Substitutions in a nanobody against a Methylobacterium HEAT repeat protein

The starting design is a 119-residue nanobody (VHH) that has no reliably predicted way of sitting on its target, a HEAT repeat domain-containing protein from Methylobacterium. Nothing here is measured: the structures and every effect on binding come from computer predictions.

The target, which may be one domain of the full protein: MIAPCDQFGPWRPDITDAERLARLRSLRAIAHLTLGPRGEAFAVALRLSERDPDQLPVALRALDALAPLDRRQVLASFASLHRTTA

The starting nanobody: EVQLLESGGGLVQPGGSLRLSCAASGRISSFNLMAWFRQAPGKERELVSEIIRNGSTEYADSVKGRFTISRDNSKNTLYLQMNSLKPEDTAVYYCNAVRLRRGRVSRYWGQGTLVTVSS

Predicted starting complex, target first:
Amino acid sequence: MIAPCDQFGPWRPDITDAERLARLRSLRAIAHLTLGPRGEAFAVALRLSERDPDQLPVALRALDALAPLDRRQVLASFASLHRTTA
Amino acid sequence: EVQLLESGGGLVQPGGSLRLSCAASGRISSFNLMAWFRQAPGKERELVSEIIRNGSTEYADSVKGRFTISRDNSKNTLYLQMNSLKPEDTAVYYCNAVRLRRGRVSRYWGQGTLVTVSS
């Protein structure tokens, strides 16, 4: 389930570049804080996506490749940020 | 399995220039990211500059405007052009390459090349 990333994710086509960058940086920080080494591939893909939009699908696949509990934790933390601002 | 070898370090006076090279044993076009790090005596290793596959670059604030990262895929070589060198740039410089594939990260490091900036 990736509904929060579908609603507020950096992959959405209808956001500004500045908003996309902010979302990428938020997800990267969450991956770092909650997953450490287990989130490295996801964090790298997010870092690349900051400067290369062609890497956004790679980042989404890296999110989907996380262990189920890790993925849930990242998405819950990300959704919490957007619940307070949306 | 991929080997990175730095060269081009040396002793140079303040204000001088050096060009570092990092030769790779494999195709550098396969790396998502390549970078230069440096480590001064008694300090932690720090990022100097990085370049990603699409050519986009980033620099540490301390080197912006003085250093230029580039790569030549046909020669499998990463470069760092260092201009307006300062004593604070004295360090061992390391080449780094990162490949991301199917959720796995592979990182490769060179052995380092020493740059000394001293009058």

Positions run sequentially along each chain, with no antibody numbering scheme, and substitutions are always in the binder. Each candidate is built on and compared with the template, meaning the best design so far.

The binder bearing S to T at position 56, in CDR2, is predicted to stick to the target less well than the template. Threonine keeps the hydroxyl and adds a methyl group, but neither version settles into a credible pose, so there are no contacts to explain the drop.

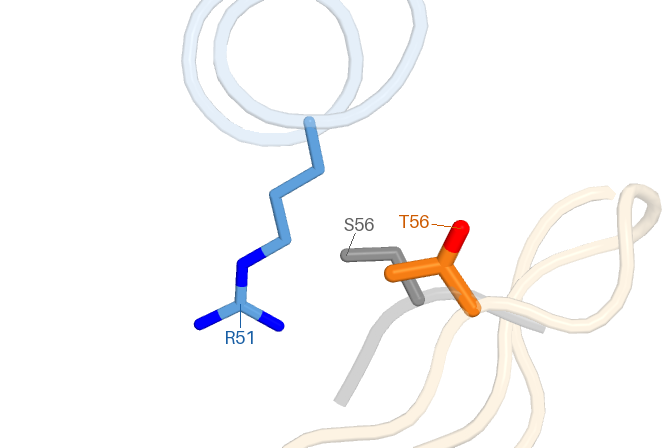
S to T at position 56 near target R51, with the old side chain in gray, the new one in orange and target residues in blue. Only one of the repeated predictions is pictured each time, with dashes for its possible hydrogen bonds; only those that persist from model to model count as bonds in the text.

With E to Y at position 50, also in CDR2, the modelled interaction loses strength. An acid gives way to a bulky, neutral ring, and the binder's placement remains uncertain.

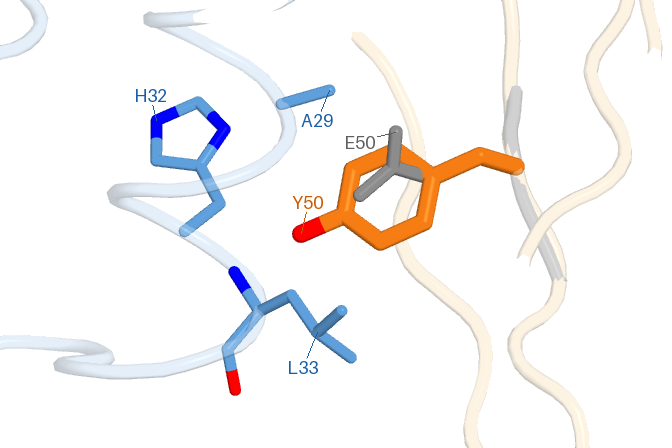
E to Y at position 50 with target A29, H32 and L33, the old binder laid onto the new pose.

Changing L to F at position 100, in CDR3, loosens the predicted hold. Both residues are hydrophobic, so shape may matter, though there is no dependable pose to check that against.

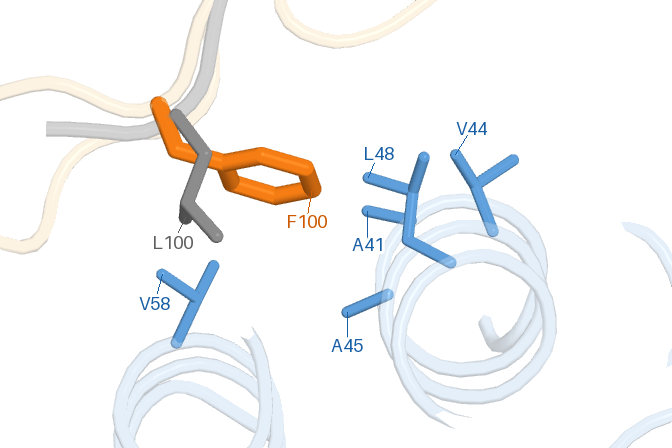
L to F at position 100 with target A41, V44, A45, L48 and V58, the old binder laid onto the new pose.

The outcome of R to A at position 104 is no real change in predicted binding. This CDR3 arginine seems dispensable in a binder that still has no defined seat, and the template keeps it.

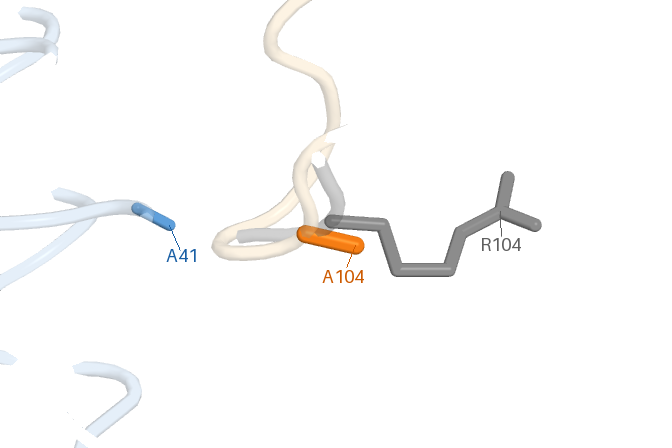
R to A at position 104 near target A41.

Once N to F at position 54 is made, the computed interaction is undermined. This CDR2 position trades a small polar amide for a hydrophobic ring, and the pose stays unresolved.

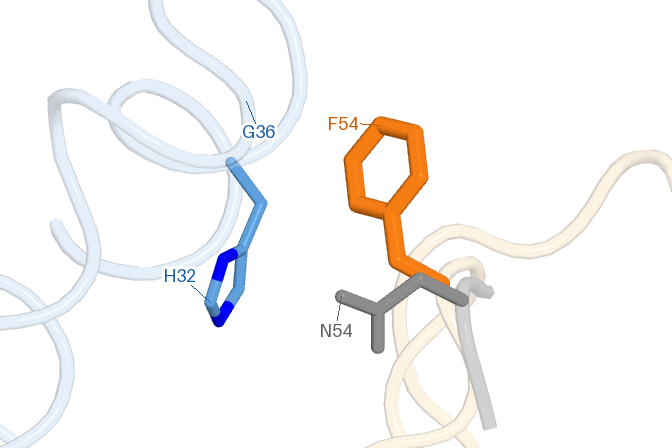
N to F at position 54 with target H32 and G36, the old binder laid onto the new pose.

The candidate with L to N at position 33, in CDR1, is expected to stick less well than the template. Losing a hydrophobic side chain could be the cost, but no trustworthy contacts are available to confirm it.

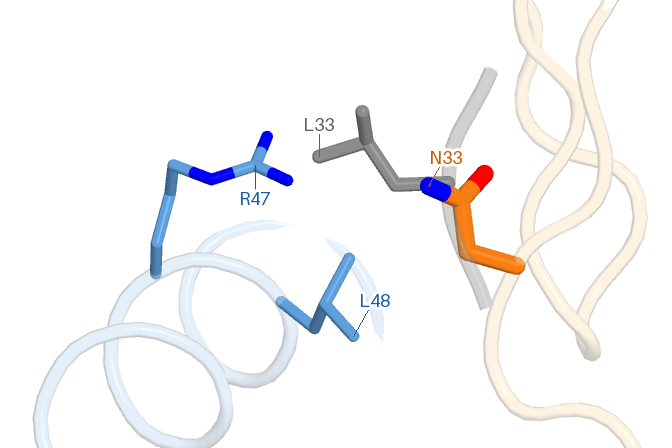
L to N at position 33 near target R47 and L48.

The variant with N to W at position 54 loses predicted strength, again without a firm pose. With both aromatics faring worse than asparagine, this position may prefer something small or polar.

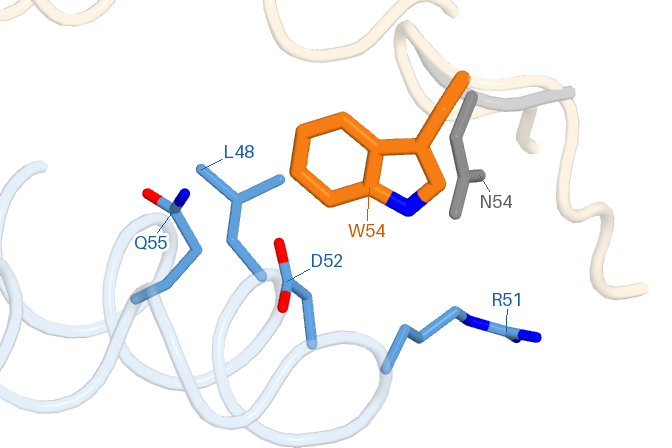
N to W at position 54 with target L48, R51, D52 and Q55, the old binder laid onto the new pose.

Swapping E to Q at position 58, in CDR2, makes the modelled hold looser. Glutamine has nearly the shape of glutamate without its charge, which suggests the charge is useful, although the uncertain pose identifies no partner.

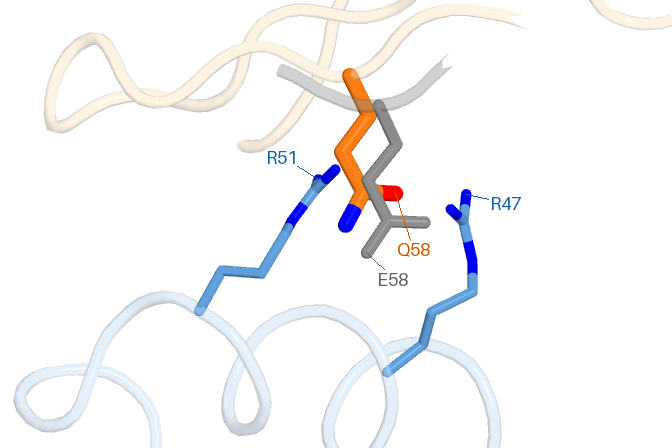
E to Q at position 58 near target R47 and R51.

The result of L to I at position 33 is a gain in predicted binding. The binder now has a credible pose, with I33 resting against target L48 on a helix and binder E50 forming salt bridges to target R47 and R51. Isoleucine is as hydrophobic as leucine but branches closer to the backbone. Since asparagine fared worse, I infer that the site favors a nonpolar group of this particular shape. This candidate becomes the template.

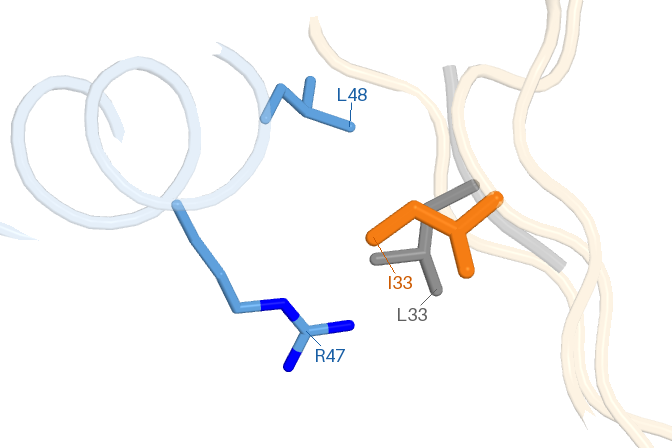
L to I at position 33 beside target R47 and L48.

With E to D at position 50 in place, the predicted interaction is weakened. The glutamate paired with target R47 and R51, whereas the aspartate version has no reliable pose. The charge is the same, so the side chain, one carbon shorter, probably lacks the reach.

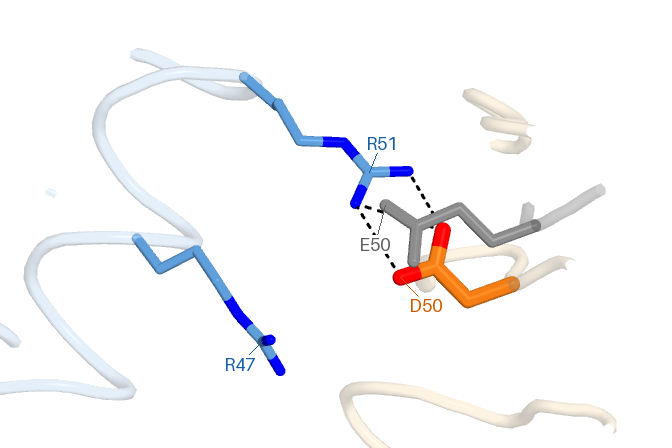
E to D at position 50 beside target R47 and R51.

The binder carrying I to W at position 52, in CDR2, is predicted to stick better than the template. Isoleucine lay against target L48 and R51. Tryptophan keeps those contacts, extends to R47 and hydrogen bonds to the backbone of L48. Its broad ring plausibly suits a patch made of a leucine and the aliphatic stems of arginines.

The neighbors adjust too. Binder L100 now meets target L48, and binder E58 gains a salt bridge to R47 while coming close to the target's own E50, a like charge. Binder E50 gives up its bridge to R51. The template now carries I33 and W52.

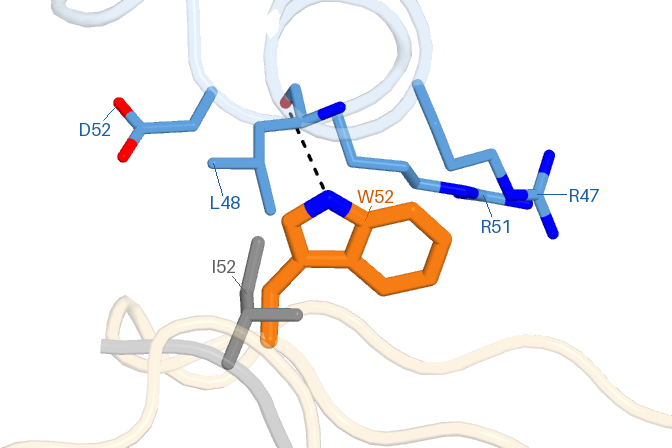
I to W at position 52 with target R47, L48, R51 and D52.

On this template, the variant with E to D at position 50 loses a great deal of modelled strength. The glutamate's salt bridge here is to target R47, and shortening it again leaves the pose in doubt. Seeing this in both backgrounds supports the idea that length matters as well as charge.

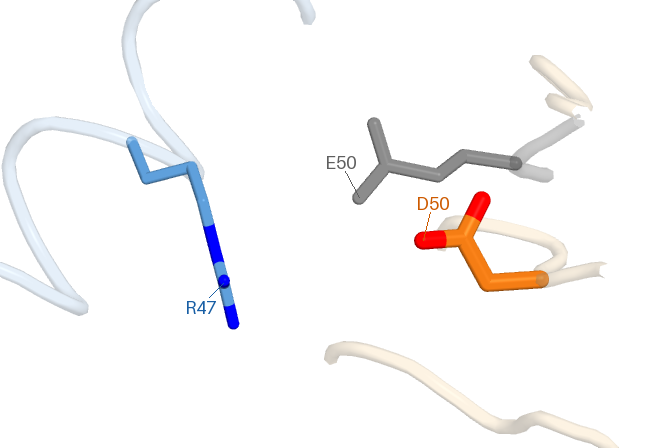
E to D at position 50 beside target R47.

Changing G to L at position 103, in CDR3, tightens the predicted hold. Glycine only grazed target A41, while leucine sits against target A62. The likely benefit is extra nonpolar contact, since an alanine on a helix leaves room for a larger side chain to nestle in. L103 joins I33 and W52 in the template.

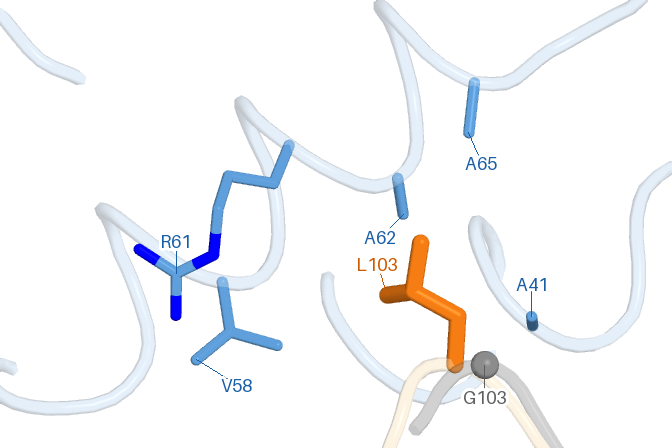
G to L at position 103 with target A41, V58, R61, A62 and A65.

The outcome of R to Y at position 107, in CDR3, is a large loss of predicted binding. Arginine formed a salt bridge with target E40. Tyrosine still touches and hydrogen bonds to E40, but offers no opposite charge.

CDR2 contacts shift as well. Binder S56 and the backbone of T57 gain hydrogen bonds to target R51, but W52 loses its hydrogen bond to the L48 backbone, N54 leaves target D52, and E58 loses a salt bridge to target R25. The ion pair at position 107 may help position the whole binder.

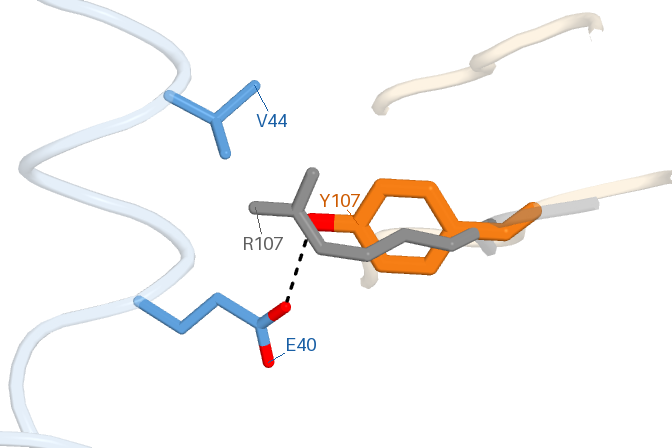
R to Y at position 107 beside target E40 and V44.

Once W to E at position 52 is made, the computed interaction is badly undermined. Glutamate does form a salt bridge with target R47, but the ring's packing against R47, L48 and R51 disappears, along with its hydrogen bond. Binder E58 also loses its bridges to R25 and R47, though it escapes the nearby charge of target E50. Across isoleucine, tryptophan and glutamate, covering this patch appears to count for more than matching its charge.

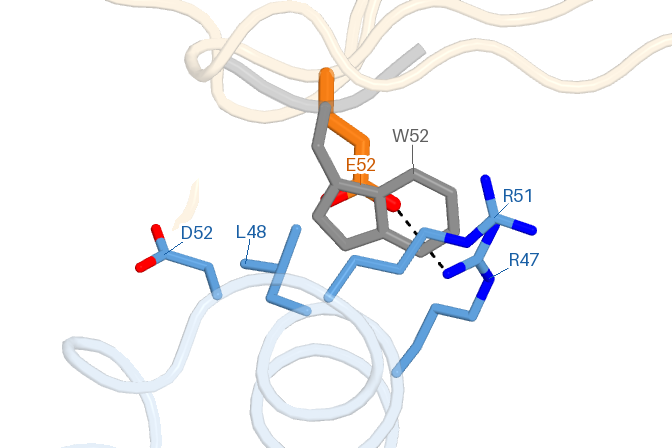
W to E at position 52 with target R47, L48, R51 and D52.

The binder with T to Q at position 57, in CDR2, is expected to stick about as well as the template. Either residue only brushes target R51, which fits a position at the fringe of the interface. T57 stays.

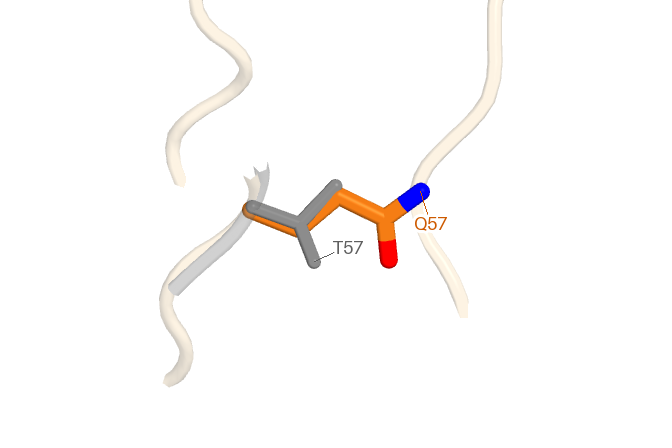
T to Q at position 57, with no target residue close enough to be drawn.

The variant with R to I at position 107 loses much of the template's predicted strength. Isoleucine cannot replace the salt bridge to target E40, and the pose becomes unreliable. Together with the tyrosine result, this points to a need for positive charge here.

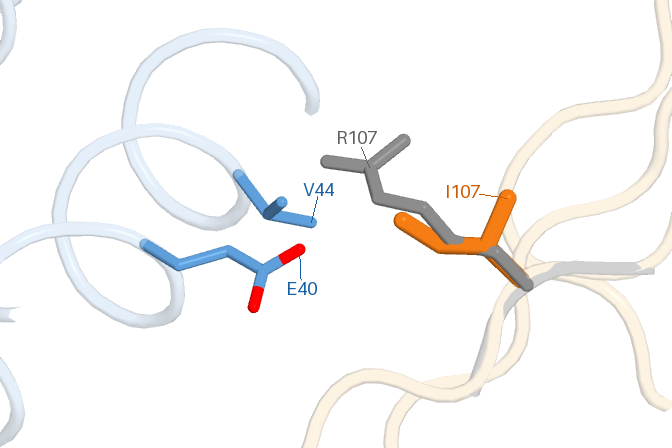
R to I at position 107 with target E40 and V44, the variant laid onto the earlier design's pose.

Substituting N to W at position 32, in CDR1, makes the modelled hold far looser. Asparagine lay against target L48, and with tryptophan there is no dependable pose. Binder I33, W52 and L100 already gather around that leucine, so another large ring may simply not fit.

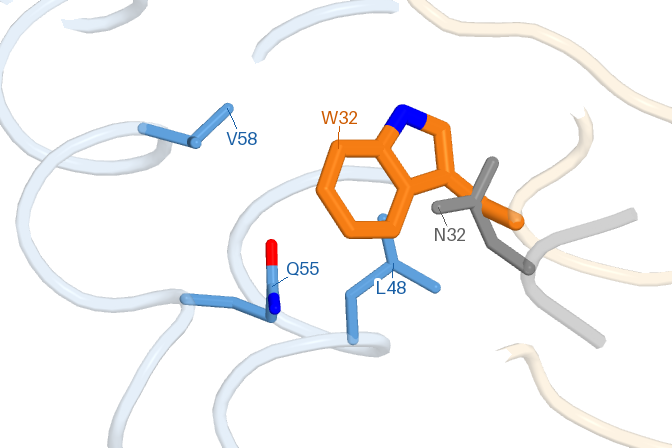
N to W at position 32 with target L48, Q55 and V58.

The best design overall combines L to I at position 33, I to W at position 52 and G to L at position 103. It is predicted to bind far better than the starting nanobody, with a confidently modelled interface.

Its sequence: EVQLLESGGGLVQPGGSLRLSCAASGRISSFNIMAWFRQAPGKERELVSEIWRNGSTEYADSVKGRFTISRDNSKNTLYLQMNSLKPEDTAVYYCNAVRLRRLRVSRYWGQGTLVTVSS

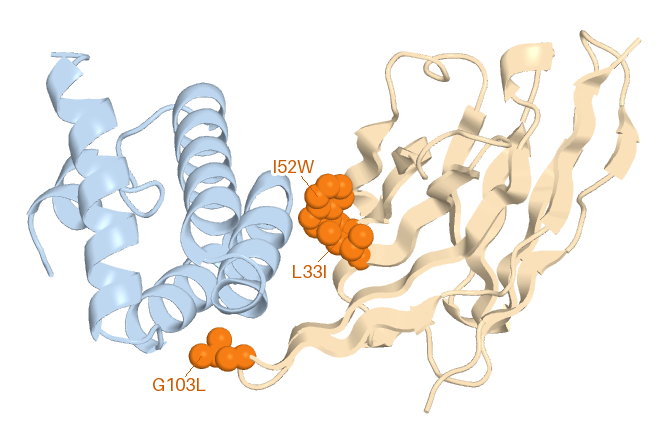
The whole final complex, with the target in pale blue, the binder in pale orange and the side chains that differ from the start as orange spheres.

The predictions favor a binder that covers the nonpolar helical surface around target L48 and pairs with the charges on either side. Binder I33 supplies a branched hydrophobe against L48, next to the compact N32, and W52 spreads a large ring over target R47, L48 and R51. In CDR3, L100 lies across target A41, V44, A45 and L48, V105 meets E40, A41 and V44, and L103 adds nonpolar contact with A62.

Among the charges, the models favor a full-length glutamate at binder position 50 for target R47, and arginine at position 107 for target E40. Glutamate also suits position 58, where it bridges to target R25, R47 and R51 despite the nearby target E50. Binder N54 hydrogen bonds to the backbone of target R51 and touches D52, while S56 rests against R51.

The changes to avoid, going by these predictions, are shortening binder E50, replacing R107 with a neutral residue, trading W52 for an acid, and putting tryptophan at position 32. Aromatics at 50, 54 and 100, asparagine at 33, threonine at 56 and glutamine at 58 are also disfavored, though they were tried only before the binder had a credible pose.